Scientist: The target is Transposase IS200-like domain-containing protein: MNDEPLAYFITFTVYGTFLQGDARWWRSRNEGSRPPQPFLEQWHRDRLNHDVVLLDDEQRSVVEAEIQRLCEFRGWELWKANPRSNHVHVVVTATGYNGAKVRDQIKANCTRVIRERWPSFIDRPVWTAGGDWQCVNTEEELEQLIQYAGEAQDRKDRDVG

The starting design is a 77-residue minibinder: MSALVEAFMDYFGLDDIGEFYRHAELADDDDLVDFAREKGVTEDEAIDLFREATGTGRLSPRQARVIRLFREWLRSR

The predicted pose of the binder on its target:
Amino acid sequence: MNDEPLAYFITFTVYGTFLQGDARWWRSRNEGSRPPQPFLEQWHRDRLNHDVVLLDDEQRSVVEAEIQRLCEFRGWELWKANPRSNHVHVVVTATGYNGAKVRDQIKANCTRVIRERWPSFIDRPVWTAGGDWQCVNTEEELEQLIQYAGEAQDRKDRDVG
Amino acid sequence: MSALVEAFMDYFGLDDIGEFYRHAELADDDDLVDFAREKGVTEDEAIDLFREATGTGRLSPRQARVIRLFREWLRSR
């Protein structure tokens, strides 16, 4: 049986923000249900050392362009990159790389280009530590995730307030 | 160009040496420490890498902080 996923679905958030709902739902459905974690969210909020700074339209464009550059450099097939004000979704095929490494390389390069253009970010984080990645193992999942990752431009945000 | 600089650029997906200088200066501290951990870079090698990245033979204040974090990780394992 081939263990290579068709793609990774990657999500990372702007420092100090936390996604619930649709992105976590995809993961939870595949792994079963988890209880809500409001205590963990409160614990993280209490420990923020820097202000939350959301991405503006120009910053979002810079992030999208860098994800494209990295994927072209690596020969990774980029299905969708959708940076929003408070998070980024990426759907990408990266044969030979594990999902955590793909996520971390994307984040690291995006930090560099953001800090290069907006020096106010040099001494504070751009992104929340870590982030999510999950394997996409079927064509049905891939098609659904490409559509999901692309929907934000034309529909209300599925993340709950 | 040293083999470690090439490994750094390959690890992060950097196109050219200009990106090496910028990434070494601008990346998150944790990402730089993760590189050093994954590649098994010694403390002395990490110091040499960052000295090369400054072009002056000195560490920036951020790079000095990264070296301290990496040293602490080594002591704690």
């Amino acid at each position: 049986m081939n263990d290579e996923p068709l793609a990774y679905f990657i999500t990372f958030t702007v420092y100090g923000t936390f996604l619930q709902g649709d992105a976590r739902w995809w993961r939870s459905r595949n792994e079963g249900s988890r209880p809500p974690q409001p205590f963990l969210e409160q614990w993280h909020r209490d420990r923020l050392n820097h202000d939350v700074v959301l991405l503006d339209d120009e910053q979002r464009s810079v992030v999208e362009a860098e994800i494209q550059r990295l994927c072209e450099f690596r020969g990774w097939e980029l299905w969708k990159a959708n940076p929003r004000s408070n998070h980024v979704h990426v759907v990408v095929t990266a044969t030979g790389y594990n999902g955590a490494k793909v996520r971390d390389q994307i984040k690291a390069n995006c930090t560099r280009v953001i800090r290069e253009r907006w020096p106010s970010f040099i001494d504070r984080p751009v992104w929340t530590a870590g982030g999510d990645w999950q394997c996409v193992n079927t064509e049905e999942e891939l098609e659904q995730l490409i559509q999901y990752a692309g929907e934000a431009q034309d529909r209300k945000d599925r993340d709950v307030g | 160009m040293s083999a470690l600089v090439e490994a750094f650029m390959d690890y992060f997906g950097l196109d050219d040496i200009g990106e090496f200088y910028r990434h070494a200066e601008l990346a998150d501290d944790d990402d730089l420490v993760d590189f050093a951990r994954e590649k098994g870079v010694t403390e002395d090698e990490a110091i040499d890498l960052f000295r090369e990245a400054t072009g002056t033979g000195r560490l920036s204040p951020r790079q000095a902080r990264v070296i301290r974090l990496f040293r602490e990780w080594l002591r704690s394992r």

Colleague: The structures and binding effects are all computed estimates, which experiments would have to confirm.

Scientist: In the first trial, suppose Y11E and H23L are introduced into the binder. Its Tyr11 makes backbone hydrogen bonds with target Arg74 and Gln105, while its His23 rests against target Ala108, Asn109 and Arg112, hydrogen bonding to the last. What happens to binding?

Colleague: It would probably weaken greatly, and no reliable bound arrangement emerges. Losing both rings may remove packing and polar contacts together, though their effects can't be separated. The starting sequence remains the working design.

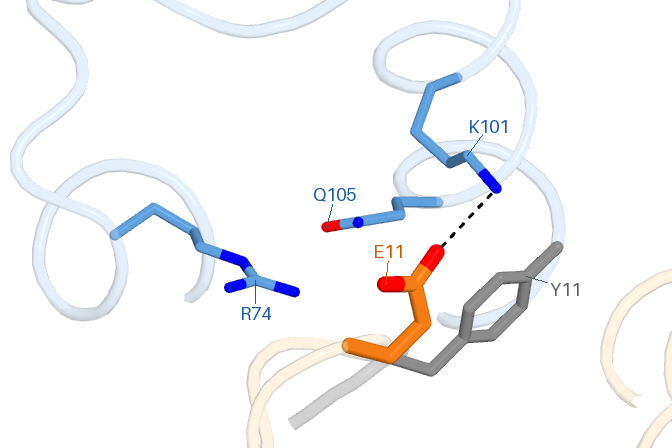
Y11E near target Arg74, Lys101 and Gln105, with the old side chain gray, the new one orange and target residues blue. Throughout, dashed lines are the polar contacts of just the one model drawn; a bond that most other predictions lack is treated as absent in the text.

Scientist: Characterise the outcome of D28N with E38D. Binder Asp28 forms a salt bridge with target Arg115, and binder Glu38 with target Lys101.

Colleague: Severely impaired binding is predicted, with no dependable placement of the binder. Asparagine removes a charge and aspartate shortens a side chain's reach, so both bridges may suffer.

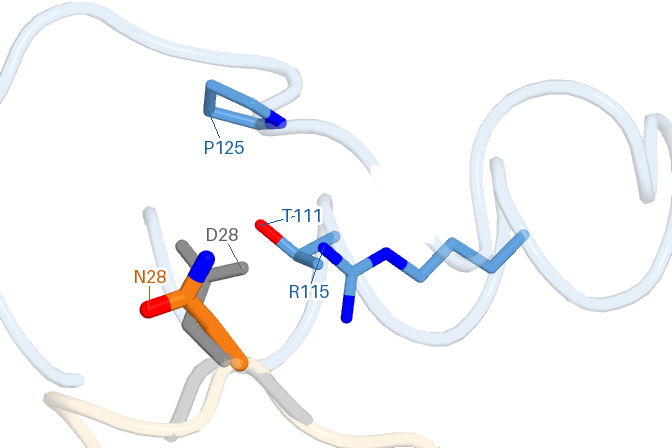
D28N overlaid on the earlier pose, near target Thr111, Arg115 and Pro125.

Scientist: Do G13Y, D15Q, H23N and R62Q improve complementarity? Binder Gly13 has a backbone hydrogen bond with target Arg69. Binder Asp15 pairs with that arginine and touches target Phe73, binder His23 bonds to target Arg112, and binder Arg62 lies near the similarly charged target Arg115.

Colleague: No, predicted binding worsens sharply, leaving the complex uncertain. Any relief of charge repulsion is probably outweighed by crowding the glycine's loop or losing the salt bridge and histidine packing.

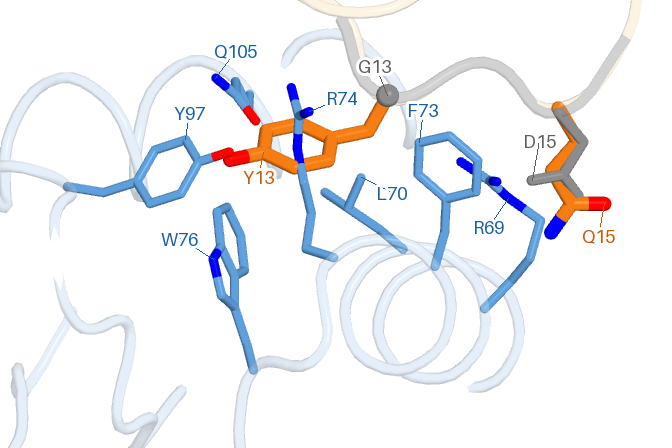
G13Y and D15Q overlaid on the earlier pose, near target Arg69, Phe73 and Arg74.

Scientist: What consequence do Y11P, D15E, R22Q and E38L have? Binder Tyr11 bonds with target Arg74 and Gln105, while binder Asp15, Arg22 and Glu38 form salt bridges with target Arg69, Glu116 and Lys101, respectively.

Colleague: Modelled binding becomes much weaker, without a trustworthy pose. Proline may distort the first helix, and the substitutions at 22 and 38 remove charges that match the target.

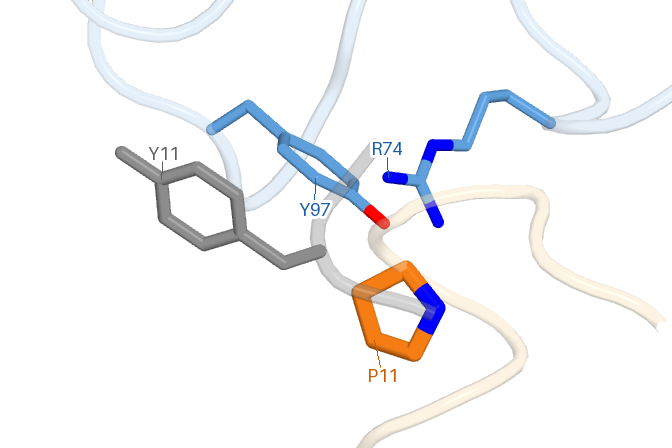
Y11P overlaid on the earlier pose, near target Arg74 and Tyr97.

Scientist: Suppose K39E is introduced. Lys39, in the binder's third helix, has no lasting contact with the target. What happens to binding?

Colleague: It would likely improve, so K39E enters the working design. The glutamate has no lasting contact either, so contacts don't explain the gain. A more negative binder may simply suit this arginine-rich site.

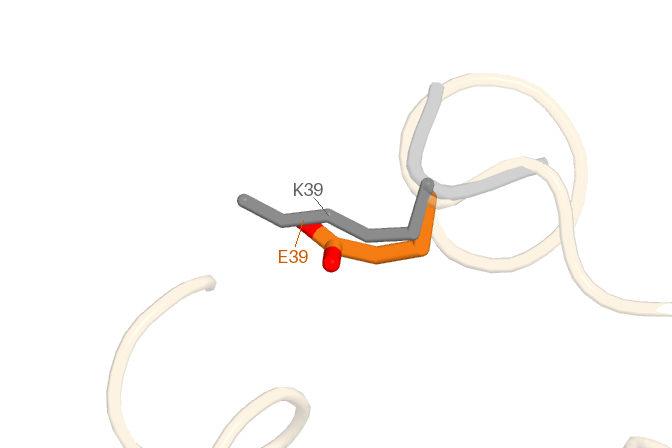
K39E, with no target residue close enough to draw.

Scientist: Characterise the outcome of Y11F with E38Q. Binder Tyr11 hydrogen bonds with target Arg74 and Gln105, and binder Glu38 pairs with target Lys101.

Colleague: Greatly impaired binding is expected, and the binder finds no convincing position. Both substitutions roughly preserve shape, which suggests that the tyrosine hydroxyl, the glutamate charge or both matter.

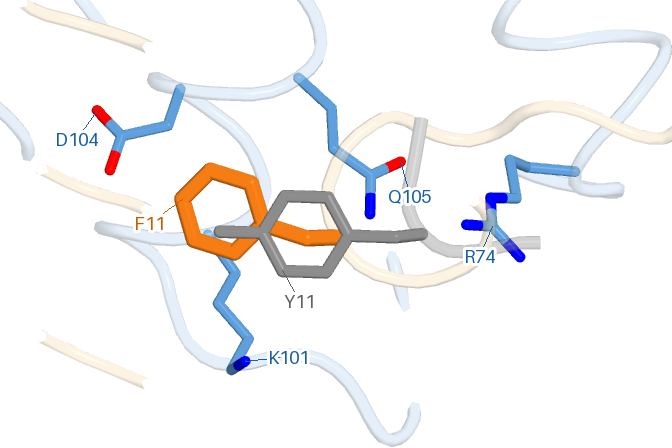
Y11F near target Arg74, Lys101, Asp104 and Gln105.

Scientist: Do H23F and R37T improve the fit? Binder His23 now touches target Ala108 and Arg112, hydrogen bonding to the latter, while binder Arg37 has no regular partner on the target.

Colleague: No, computed binding is far worse. The phenylalanine lies against target Ala108, Asn109 and Arg112 without the hydrogen bond, and the threonine makes no stable contact. Binder Asp15 and Glu19 lose their bridges to target Arg69, and binder Arg22 its packing against target Glu116. The larger ring may shift the interface, although R37T could contribute.

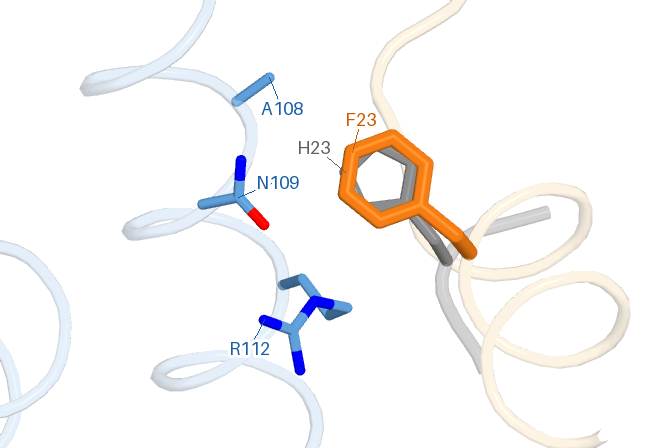
H23F near target Ala108, Asn109 and Arg112.

Scientist: What consequence does F12L have? Phe12, in the binder's first helix, sits against target Ala108 and shares a backbone hydrogen bond with target Asn109.

Colleague: Predicted binding becomes much weaker, with no well-defined complex. Leucine is hydrophobic too, but probably can't fill the space over the small alanine as a flat ring does.

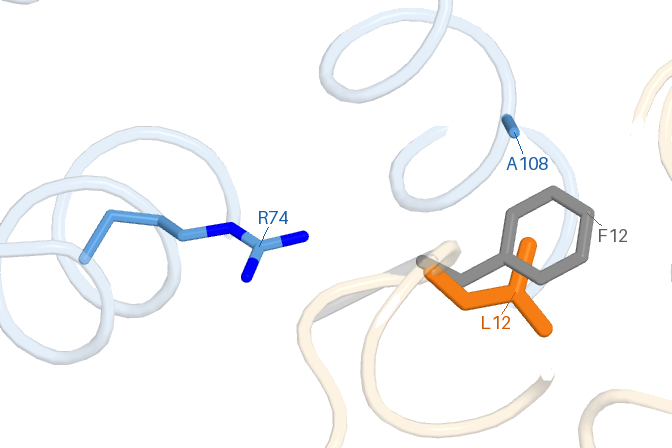
F12L overlaid on the earlier pose, near target Arg74 and Ala108.

Scientist: Suppose D10M, F12Q, H23Q and L26K come together. Binder Asp10 has a backbone hydrogen bond with target Arg74, and binder Phe12 and His23 cover target Ala108. Binder Leu26 nestles among target Arg112, Arg115, Glu116 and Ile122. What happens to binding?

Colleague: It would probably weaken drastically, and no credible pose remains. Much of the central packing surface turns polar, and the lysine would sit among arginines, but no single substitution can be blamed.

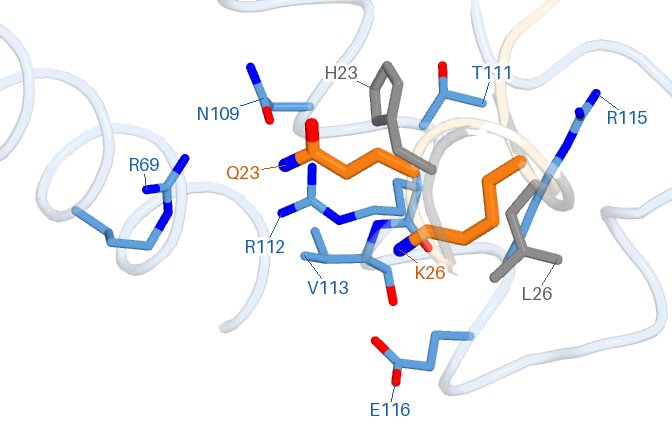
H23Q and L26K overlaid on the earlier pose, near target Asn109, Arg112, Arg115 and Glu116.

Scientist: Characterise the outcome of D15P with E19F. Binder Asp15, in a loop, and Glu19, in the second helix, both form salt bridges with target Arg69. The aspartate also touches target Phe73.

Colleague: Improved binding is predicted, and both join the working design. The proline keeps the contact with target Phe73, while the phenylalanine lies against target Arg69 and Arg112. Binder Arg65 gains a salt bridge to target Asp123, though binder Tyr11 loses its bond with target Arg74 and binder Arg22 its packing against target Glu116. Arginines offer broad surfaces to an aromatic ring, and proline may stiffen the loop, which together could repay the lost bridges.

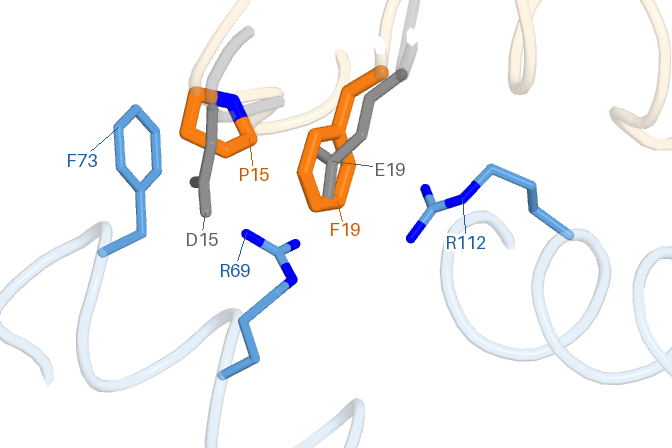
D15P and E19F near target Arg69, Phe73 and Arg112.

Scientist: Do V5A, Y21R, I47V and A64R improve binding? Binder Val5, Tyr21, Ile47 and Ala64 sit in different helices, none in sustained contact with the target.

Colleague: Yes, modelled binding improves, and all four are carried forward. The new residues make no sustained contact either, and binder Asp28 loses its bridge to target Arg115. The contacts don't account for this gain, which might arise within the binder's own fold.

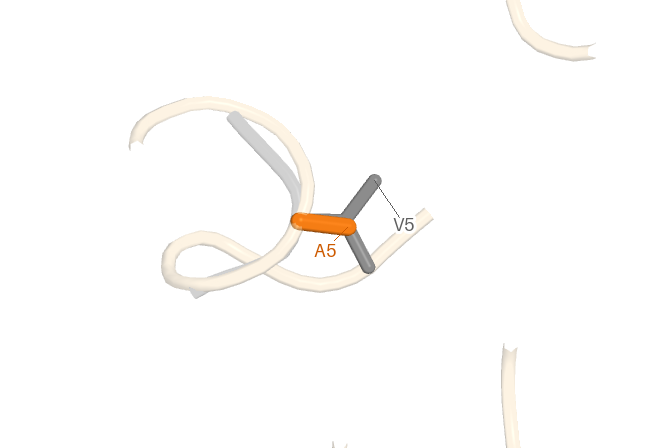
V5A, with no target residue close enough to draw.

Scientist: What consequence does F12Y have? Binder Phe12 still meets target Ala108 and has its backbone hydrogen bond with target Asn109.

Colleague: Binding is expected to become weaker, so phenylalanine stays. Tyrosine keeps both contacts, and binder Tyr11, His23 and Asp28 regain interactions with target Arg74, Asn109 and Arg115, respectively. Those contacts don't explain the decline, but partly burying a hydroxyl could be costly.

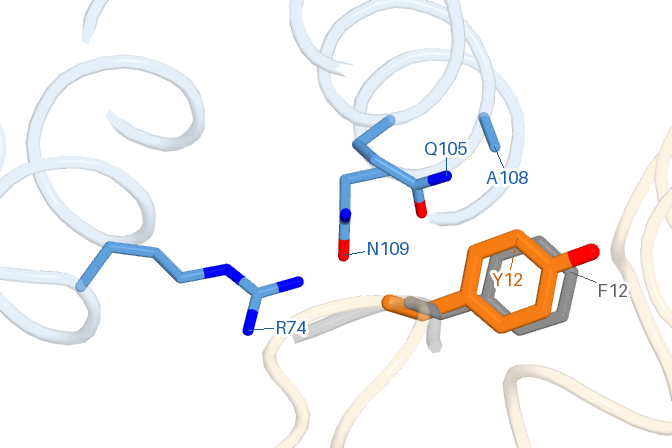
F12Y near target Arg74, Gln105, Ala108 and Asn109.

Scientist: Suppose R22Y and D31N are introduced. Binder Arg22 forms a salt bridge with target Glu116, and binder Asp31 rests against target Ala108. What happens to binding?

Colleague: It would probably weaken a great deal, with the binder's position unresolved. Tyrosine can't replace the salt bridge, and asparagine removes a negative charge facing a largely positive site. Either could be responsible.

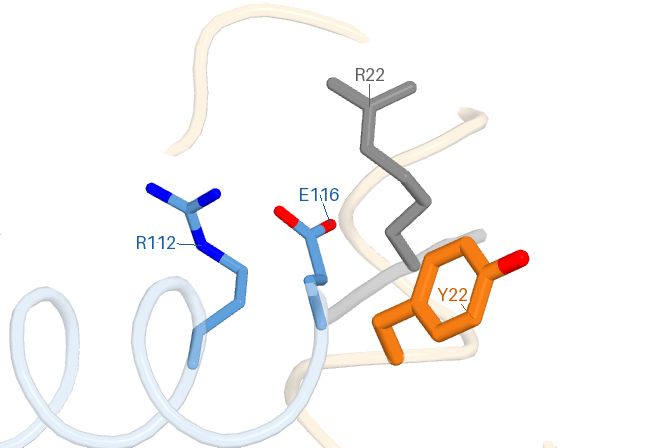
R22Y near target Arg112 and Glu116.

Scientist: Characterise the outcome of F12M, which replaces the binder's ring beside target Ala108 and Asn109.

Colleague: Heavily impaired binding is predicted, without a reliable complex. Methionine, like leucine, fares much worse than phenylalanine, whereas tyrosine alone at least preserves the pose. That suggests an aromatic shape matters here beyond mere hydrophobicity.

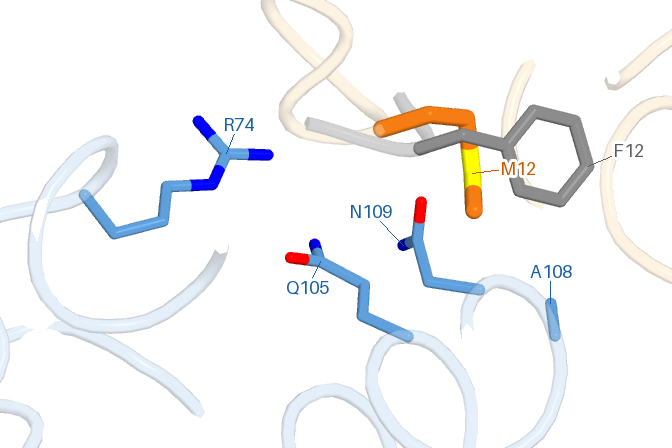
F12M near target Arg74, Gln105, Ala108 and Asn109.

Scientist: Do F12Y, G13Y, R22W and E38R improve complementarity? Binder Phe12 and Gly13 have backbone hydrogen bonds with target Asn109 and Arg69, and binder Arg22 and Glu38 pair with target Glu116 and Lys101.

Colleague: No, computed binding falls steeply, and no clear pose emerges. Beyond the cost of F12Y, a bulky residue at 13 may crowd the loop, tryptophan forfeits a salt bridge, and the new arginine could repel target Lys101.

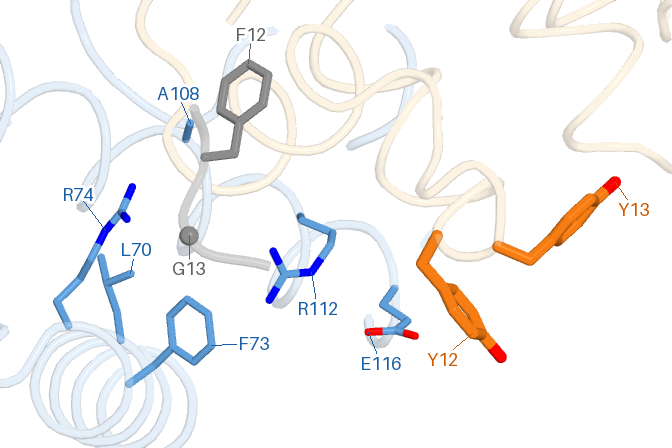
G13Y and F12Y overlaid on the earlier pose, near target Leu70, Phe73, Arg74 and Ala108.

Scientist: What consequence do D10N, G13A, D31V and R65Q have? Binder Asp10 has a salt bridge and a backbone hydrogen bond with target Arg74, and binder Gly13 bonds with target Arg69. Binder Asp31 sits against target Ala108, while binder Arg65 now only grazes target Asp123.

Colleague: Predicted binding becomes far weaker. The asparagine keeps the hydrogen bond but loses the bridge, and the alanine keeps its bond while adding contact with target Phe73 and Arg74. The valine hardly reaches target Ala108, and the glutamine has no stable partner. Binder Tyr11, His23 and Asp28 regain earlier contacts, but binder Ala27 loses its backbone hydrogen bond with target Arg115. The added contacts apparently can't offset those lost.

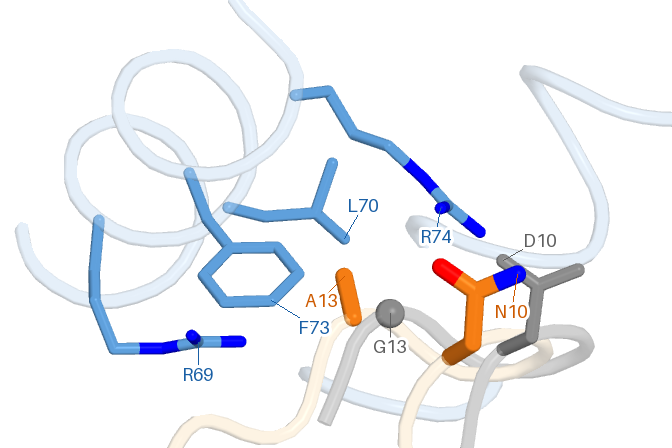
G13A and D10N near target Arg69, Leu70, Phe73 and Arg74.

Scientist: Suppose L26E is introduced. Binder Leu26 lies among target Arg112, Arg115, Glu116 and Ile122, with a backbone hydrogen bond to that Arg115. What happens to binding?

Colleague: It would likely weaken severely, leaving no dependable pose. Despite its arginines, this patch seems to want nonpolar packing against their stems and the isoleucine. Target Glu116 may also repel the new charge.

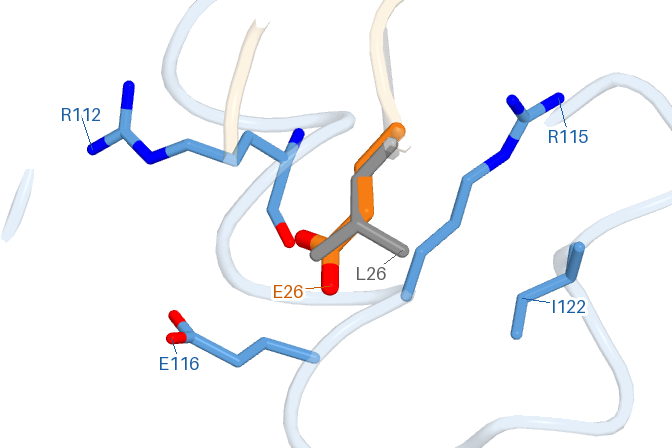
L26E overlaid on the earlier pose, near target Arg112, Arg115, Glu116 and Ile122.

Scientist: Characterise the outcome of D28N alone. Asp28, in a binder loop, now just brushes target Thr111, Arg115 and Pro125.

Colleague: Impaired binding is expected. The asparagine still skims target Thr111 and Arg115, and binder Tyr11 and His23 regain contacts with target Arg74 and Asn109. Since the shape changes little, the aspartate's charge probably helps even without a persistent salt bridge.

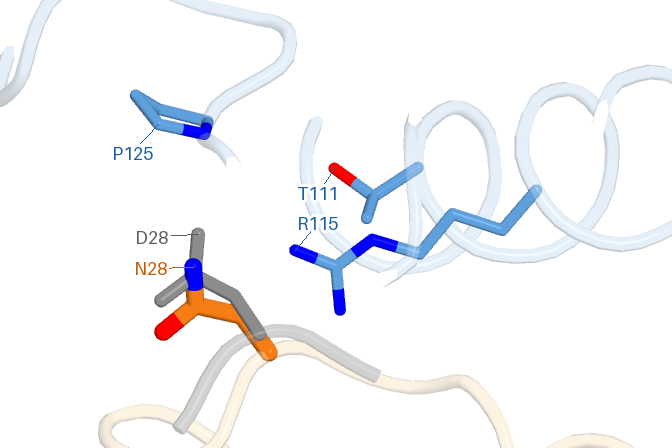
D28N near target Thr111, Arg115 and Pro125.

Scientist: Do F12Y and A27H improve the fit? Binder Phe12 contacts target Ala108 and Asn109, and binder Ala27 has a backbone hydrogen bond with target Arg115.

Colleague: No, modelled binding worsens greatly, and the arrangement becomes uncertain. F12Y alone is milder in the same working design, so histidine probably adds to the damage, perhaps by crowding the loop.

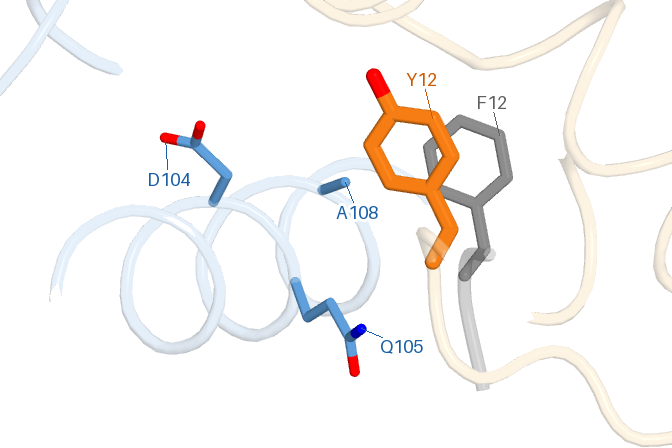
F12Y near target Asp104, Gln105 and Ala108.

Scientist: Which design is best overall?

Colleague: The one carrying K39E, D15P, E19F, V5A, Y21R, I47V and A64R. It is predicted to bind far better than the start, with a confidently modelled interface.

Its sequence is: MSALAEAFMDYFGLPDIGFFRRHAELADDDDLVDFAREEGVTEDEAVDLFREATGTGRLSPRQRRVIRLFREWLRSR

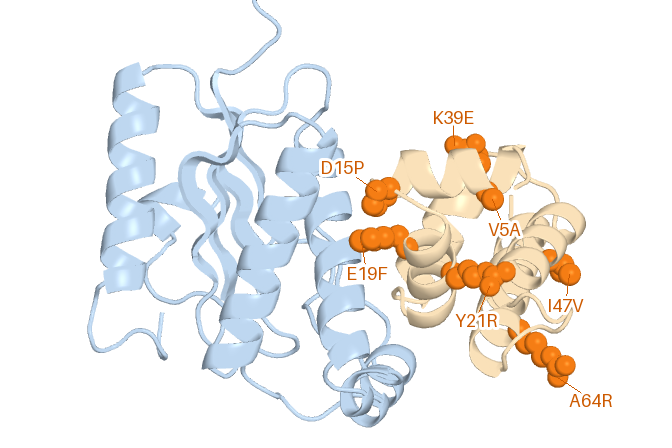
The whole final complex, with the target pale blue, the binder pale orange and side chains that differ from the start as orange spheres.

Scientist: What does this target want from a binder?

Colleague: The predictions favor close packing along the target helix bearing Ala108, Arg112 and Arg115. On the binder, the clearest preferences are phenylalanine at 12 and a nonpolar leucine at 26. Histidine at 23 offers both packing and a hydrogen bond, though the evidence comes from combined substitutions. Binder Pro15 and Phe19 are favored as a pair against target Phe73, Arg69 and Arg112.

Around that core, they favor matched charges, with binder Asp10, Arg22 and Glu38 facing target Arg74, Glu116 and Lys101, and an acid at 28 near target Arg115. Of these, only position 28 is changed alone. They also support keeping binder Tyr11 for hydrogen bonding, binder Asp31 against target Ala108, and small loop residues at 13 and 27.

They disfavor losing the ring or adding a hydroxyl at binder position 12, placing charge at 26, enlarging those small loop residues, and neutralising the surrounding charges.